A binder at this site has to satisfy two kinds of chemistry at once: the exposed backbone of a β-strand, and a neighbouring helix on which nonpolar side chains lie among charges of both signs. The target was the small ubiquitin-related modifier from Digenea, and the binder was a nanobody (VHH).

Target sequence: MADSANKEAPSEHINIKVQGQEGSIIHFKIRKNTPLRKLMLAYCERLGLKQPSVRFIFDGNSVHETDTPASLEMEENDTIEVFQTQTGGL

Starting design: EVQLVESGGGVVQPGGSLRLSCAASGFVGYIQIEYWYRQAAGIERELIASILLEEVELYVDSVKGRFTISRDNSENTMYLQMNSLRAEDTGLYYCAALVLRSPYGFEDYWGQGTLVTVSS

Modelled complex:
Amino acid sequence: MADSANKEAPSEHINIKVQGQEGSIIHFKIRKNTPLRKLMLAYCERLGLKQPSVRFIFDGNSVHETDTPASLEMEENDTIEVFQTQTGGL
Amino acid sequence: EVQLVESGGGVVQPGGSLRLSCAASGFVGYIQIEYWYRQAAGIERELIASILLEEVELYVDSVKGRFTISRDNSENTMYLQMNSLRAEDTGLYYCAALVLRSPYGFEDYWGQGTLVTVSS
């Protein structure tokens, strides 16, 4: 580690998969200390989804806006699952 | 308002590389998310990558590992580094930006597109 002693150390990046109900996968590269609300925003904007209509699940638990990859102890290529609660109604 | 201008398209052989640029001007301080889309002939425009505030990069499965999105804030320019190009990557590449315009919502801004042709 050859970083300058006075530099703020940026958190390590991690690759995360986000899998929709139809089986599609979107790949995210995000810092481990970045709030997952930013991932959720980027995902929902891509799909034209409203955040209240979707749930993000990791390891069986809901992902909250203030969670980070670090706080959830996520590892490289871990998967977040996305479920839509009101899409189609059928 | 925001203006986006793409450049860097061209003709390249399979396996080759190109670097696309998207220069932004105007009201750039309120850009929230930037995107790359591509459109092949006869097909709907598809999102391929995006970058949110330089902290979150998104890639679709077909380009993951081959394409890298990045941004230079001092030049207000987004880039797409495209490696290991394939014939199916041929198309018109657009950049776009989502801009926060007021408490009432967001606006999309689009570039004109730059053509990428991958042919043997």

Residues are numbered sequentially along each chain, not by an antibody scheme. All structures and outcomes reflect how a structure prediction model saw the interface, and none was measured in a laboratory.

## Design 1: Ile33Tyr

Ile33, in the binder's CDR1, rested against Glu45 of the target helix. The predicted effect of replacing it with tyrosine was negative. The model found no reliable binding arrangement, possibly because the larger ring fitted poorly beside the helix.

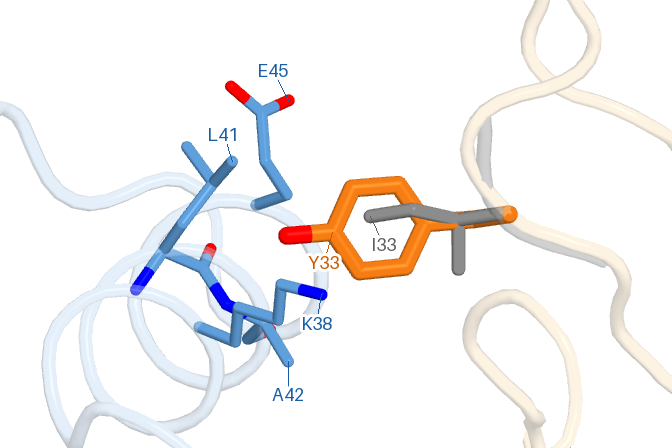
Ile33Tyr is shown with target Lys38, Leu41, Ala42 and Glu45, with the old side chain in gray, the new one in orange and target residues in blue. Only one of the repeated predictions is pictured each time, with dashes for its possible hydrogen bonds; the description keeps to bonds found in a majority of the models.

## Design 2: Tyr59His

Histidine replaced CDR2 Tyr59, whose backbone was hydrogen-bonded to that of target His27. This design was less likely to bind than the starting one, by the model. Its placement was uncertain, and a backbone contact alone did not explain why the side chain mattered.

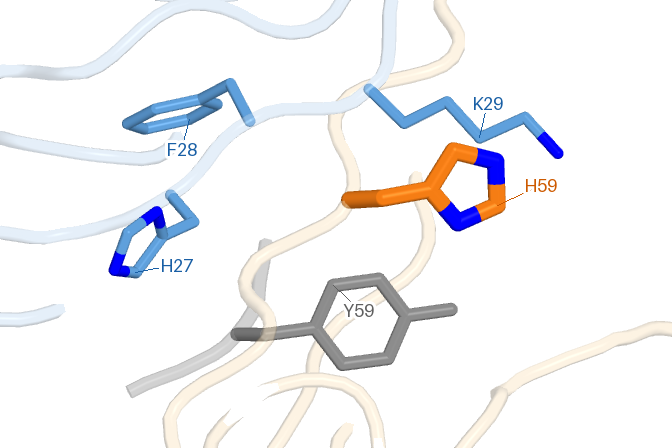
Tyr59His is overlaid on the earlier design's pose, beside target His27, Phe28 and Lys29.

## Design 3: Leu58Met/Leu98Lys

Leu58 in CDR2 lay against target Ile26, Phe28 and Ala42, while Leu98 in CDR3 touched target Glu45. Together, the substitutions were expected to enhance affinity greatly, and this became the best design so far.

Met58 kept the nonpolar contacts and also reached target Arg46, while Lys98 formed a salt bridge with target Glu45. Giving that acid a positive partner was a plausible source of the gain, although this comparison could not separate the two substitutions.

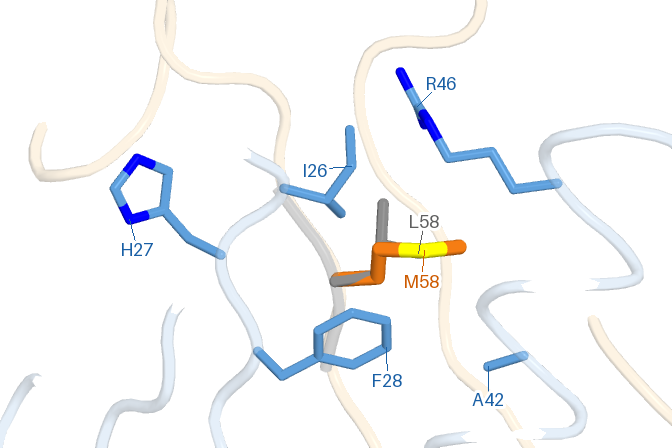
Leu58Met is shown among target Ile26, His27, Phe28, Ala42 and Arg46.

## Design 4: Lys98Phe

Phenylalanine took the place of the lysine paired with target Glu45. The result was expected to be a much weaker binder than design 3. No dependable complex emerged, probably because an uncharged ring could not replace the salt bridge.

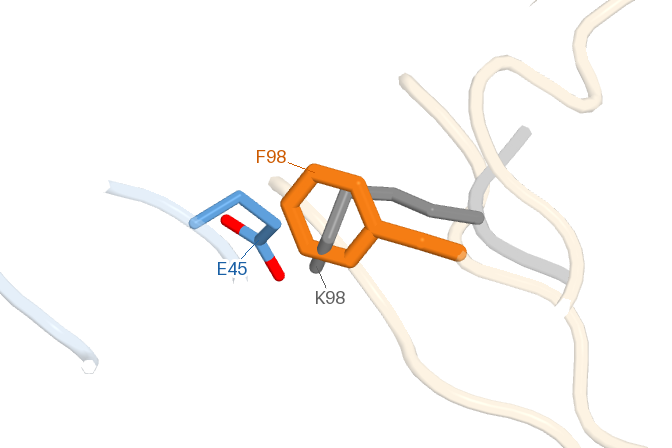
Lys98Phe is shown next to target Glu45.

## Design 5: Ile33Glu/Glu55Tyr

Binder Ile33 touched target Glu45, and Glu55 in CDR2 formed a salt bridge with target Lys38. Changing both was expected to reduce affinity.

Glu33 put a negative charge near target Glu45, and Tyr55 only grazed target Lys29, Ile30 and Arg31. Binder Leu52 and Lys98 also lost their packing against target Leu41 and Glu45, respectively. Charge repulsion and the missing salt bridge could each have contributed.

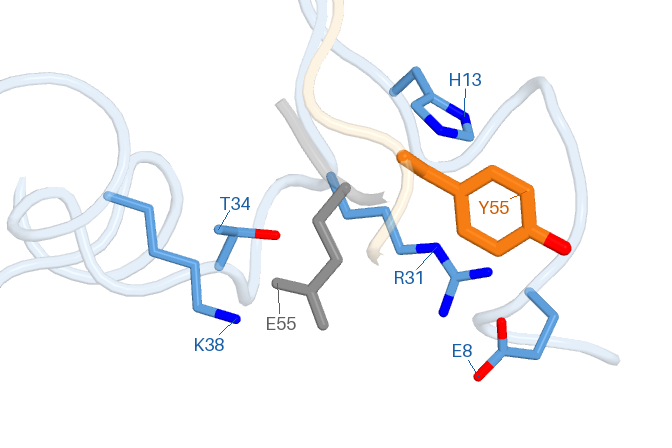
Glu55Tyr is shown with target Glu8, His13, Arg31, Thr34 and Lys38.

## Design 6: Tyr35Phe/Leu52Asn

Tyr35 in CDR1 made a hydrogen bond to target Glu45, and Leu52 in CDR2 covered target Lys38, Leu41 and Ala42. The double substitution was far inferior by the score.

Neither new residue held a lasting contact. Binder Glu55 and Val56 left target Lys38, which paired with binder Glu54 instead, while Glu55 turned to target Arg31. Loss of the hydroxyl, the nonpolar packing or both may have shifted CDR2.

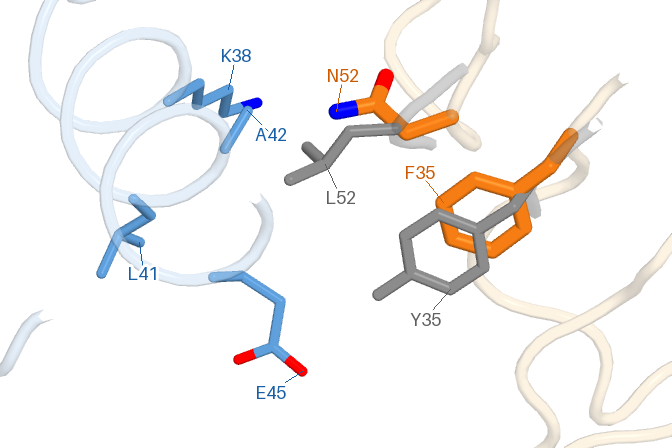
Tyr35Phe/Leu52Asn is shown against target Lys38, Leu41, Ala42 and Glu45.

## Design 7: Tyr59Arg

Arginine was substituted for Tyr59, the backbone partner of target His27. The predicted effect was strongly negative, and the model could not place the binder with confidence. Tyrosine may help hold this stretch of CDR2 in shape, a role that neither histidine nor arginine appeared to fill.

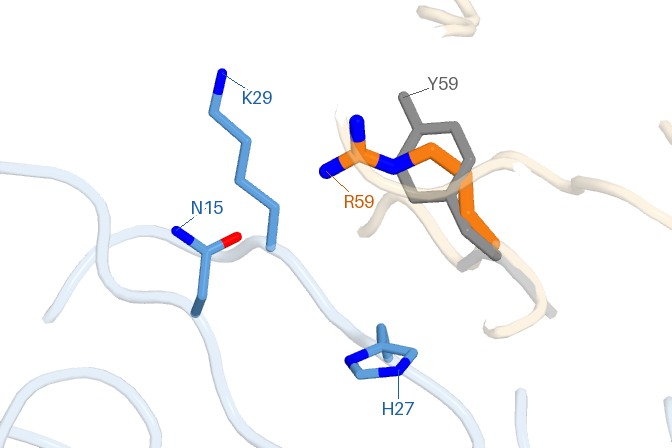
Tyr59Arg is shown near target Asn15, His27 and Lys29.

## Design 8: Val56Gln

Val56 in CDR2 sat between strand and helix, touching target Phe28, Ile30 and Lys38. With glutamine there, the model judged binding much less likely. No well-defined complex was obtained, which suggested that a longer, polar side chain did not suit this largely nonpolar patch.

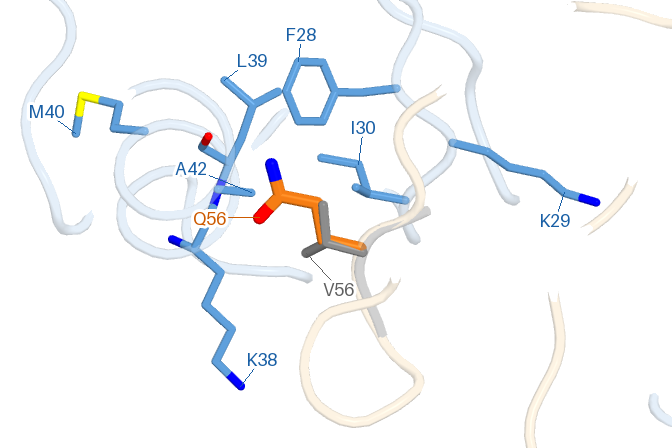
Val56Gln is overlaid on the earlier design's pose, with target residues including Phe28, Ile30, Lys38 and Ala42.

## Design 9: Tyr59Ala/Lys98Tyr

This design changed both Tyr59, bonded through its backbone to target His27, and Lys98, paired with target Glu45. A large reduction in affinity was expected. The binding geometry was unresolved, and either substitution could have been responsible, since both positions had been sensitive when changed alone.

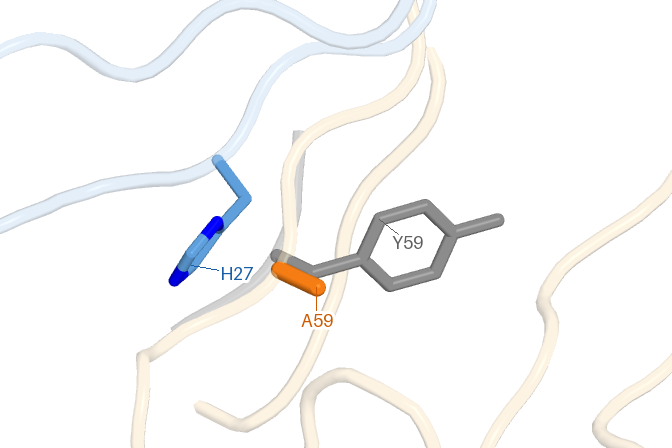
Tyr59Ala is shown beside target His27.

## Design 10: Tyr35Leu/Glu55Lys

Binder Tyr35 and Glu55 made polar contacts with the target helix, at Glu45 and Lys38 respectively. Their replacement gave a design far inferior by the score to the best design so far. Its contacts could not be assigned reliably. Leucine has no hydroxyl to offer and lysine would be expected to repel target Lys38, but the two effects were not separated.

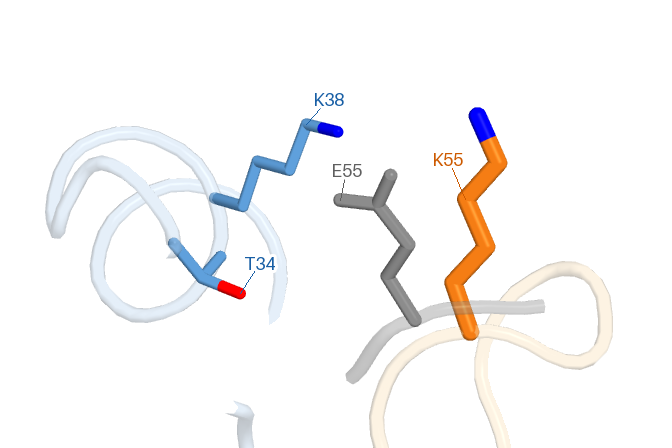
Glu55Lys is shown with target Thr34 and Lys38.

## Design 11: Glu57Asp/Tyr59Gln

In CDR2, Glu57 and Tyr59 paired with the backbone of target Lys29 and His27, and Glu57 also leaned against that lysine. The substituted design was much less likely to bind, by the model, and had no settled orientation. The shorter side chain at position 57, the missing ring at position 59 or both may have disturbed the strand pairing.

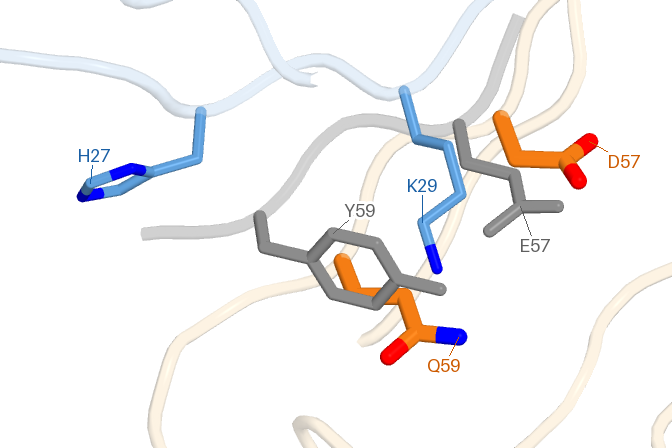
Glu57Asp/Tyr59Gln is shown alongside target His27 and Lys29.

## Design 12: Leu100Gly

Leu100 in CDR3 had no persistent contact with the target. Changing it to glycine had a positive predicted effect, and this design replaced design 3 as the best design so far. Gly100 made no stable contact either, so the contacts did not explain the gain. Greater freedom in the CDR3 backbone was one possibility.

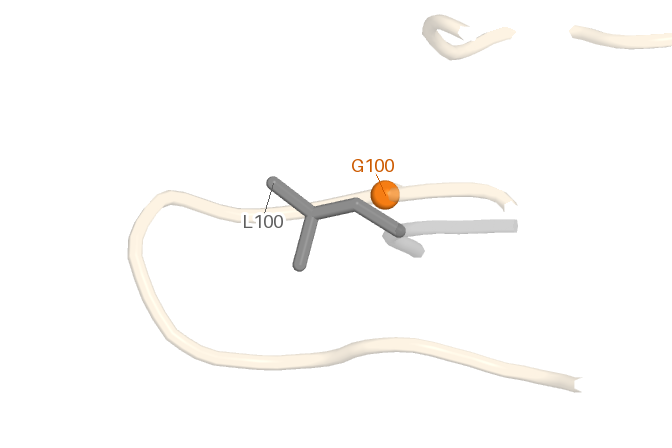
Leu100Gly is shown with no target residue close enough to be drawn.

## Design 13: Met58Leu

Met58, then touching target Ile26, Phe28 and Arg46, was returned to leucine. Predicted affinity was essentially unchanged, and methionine was retained. Leucine reached the same target residues as well as Ala42. Either nonpolar side chain therefore seemed adequate, which pointed to Lys98 as the main source of the gain in design 3.

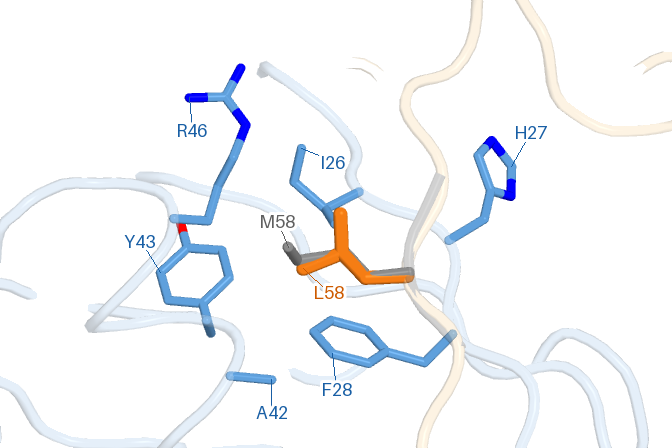
Met58Leu is shown among target residues including Ile26, Phe28, Ala42 and Arg46.

## Design 14: Glu57Thr

Threonine replaced Glu57, which lay against target Lys29 and bonded to its backbone. This design was expected to be a far weaker binder than design 12. The model gave no trustworthy placement. The short, branched side chain may have lost the packing against the lysine, although loss of charge was also a candidate.

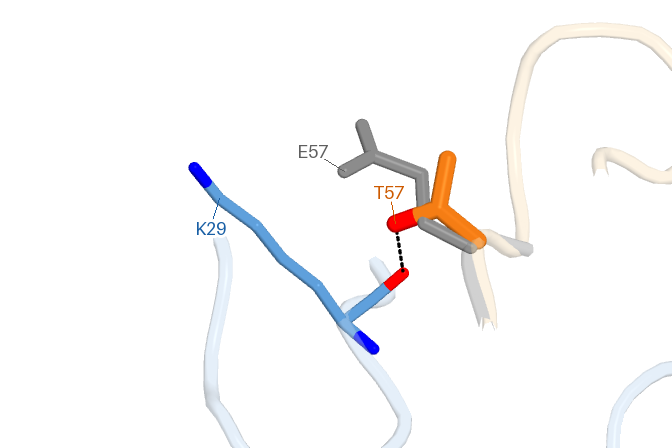
Glu57Thr is shown next to target Lys29.

## Design 15: Leu52Ile

Leu52, in contact with target Lys38, Leu41 and Ala42, was exchanged for its isomer. The substitution was expected to enhance affinity and was carried forward in the best design so far.

Ile52 itself touched only target Lys38. Elsewhere, binder Tyr35 regained a hydrogen bond to target Glu45, and target Arg46 gained a salt bridge with framework Glu46 and a backbone hydrogen bond with framework Leu47. The benefit was probably indirect, with the altered branching letting the binder settle differently against the helix.

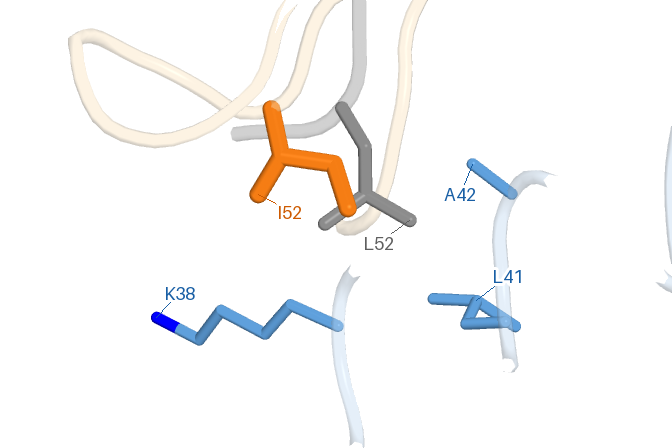
Leu52Ile is shown against target Lys38, Leu41 and Ala42.

## Design 16: Glu54Asp/Glu57Arg

Glu54 in CDR2 made a backbone hydrogen bond with target His13, and Glu57 paired with target Lys29. Changing both left the design about level with design 15 by the score, and neither substitution was kept.

Asp54 retained its bond to target His13 and added a backbone hydrogen bond and a salt bridge with target Arg31. Arg57 preserved the strand pairing but brought a positive charge close to target Lys29. These effects may have cancelled, or length may matter more than charge at position 57.

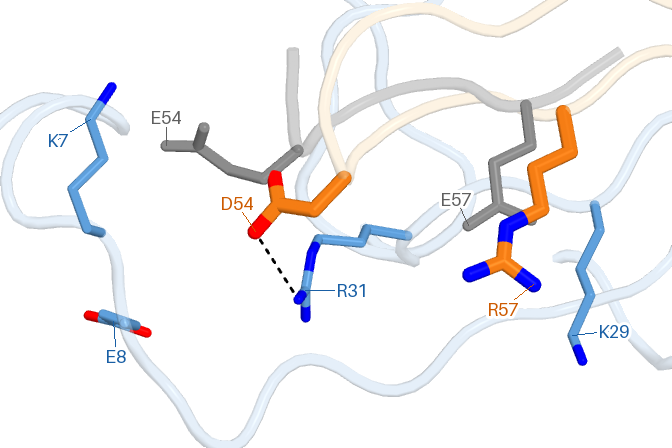
Glu54Asp/Glu57Arg is shown with target Lys7, Glu8, Lys29 and Arg31.

## The final design and the preferences of the site

Design 15 was the best overall. It carried Leu52Ile/Leu58Met/Leu98Lys/Leu100Gly, had a confidently predicted interface, and was expected to be a much stronger binder than the starting design.

Final design: EVQLVESGGGVVQPGGSLRLSCAASGFVGYIQIEYWYRQAAGIERELIASIILEEVEMYVDSVKGRFTISRDNSENTMYLQMNSLRAEDTGLYYCAAKVGRSPYGFEDYWGQGTLVTVSS

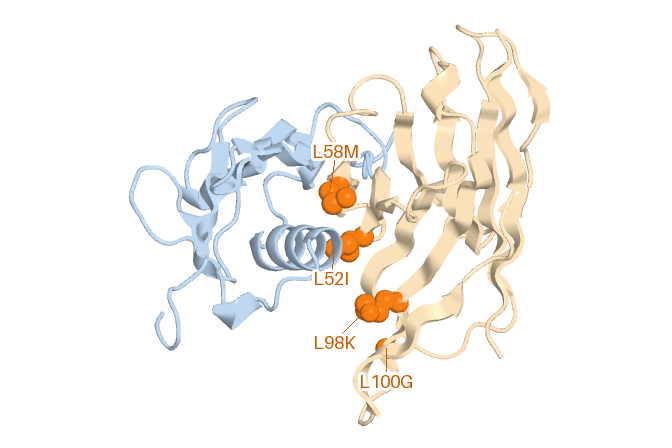
The final complex is shown with the target in pale blue, the binder in pale orange and the side chains that differ from the start as orange spheres.

The predictions favored a binder whose CDR2 ran along the target strand, with positions 55, 57 and 59 bonded to the backbone of target Arg31, Lys29 and His27. Side chains still mattered there: tyrosine was preferred at 59, and a long residue such as glutamate appeared to suit 57. Between them, valine at 56 and methionine or leucine at 58 covered the nonpolar surface around target Phe28.

Along the helix, the model favored complementary polar partners, most clearly binder Lys98 for target Glu45. Binder Tyr35 bonded to the same acid, and binder Glu55 and Glu46 paired with target Lys38 and Arg46, although none of these three was changed alone. Isoleucine at 52 and glycine at 100 were each preferred to leucine, apparently for indirect reasons.

The predictions argued against a polar side chain such as glutamine at 56, a short one at 57, replacement of Tyr59, an uncharged residue at 98 and tyrosine at 33. They also disfavored the paired substitutions that removed the Tyr35 hydroxyl or the Glu55 charge, including those that set a like charge opposite target Lys38 or Glu45.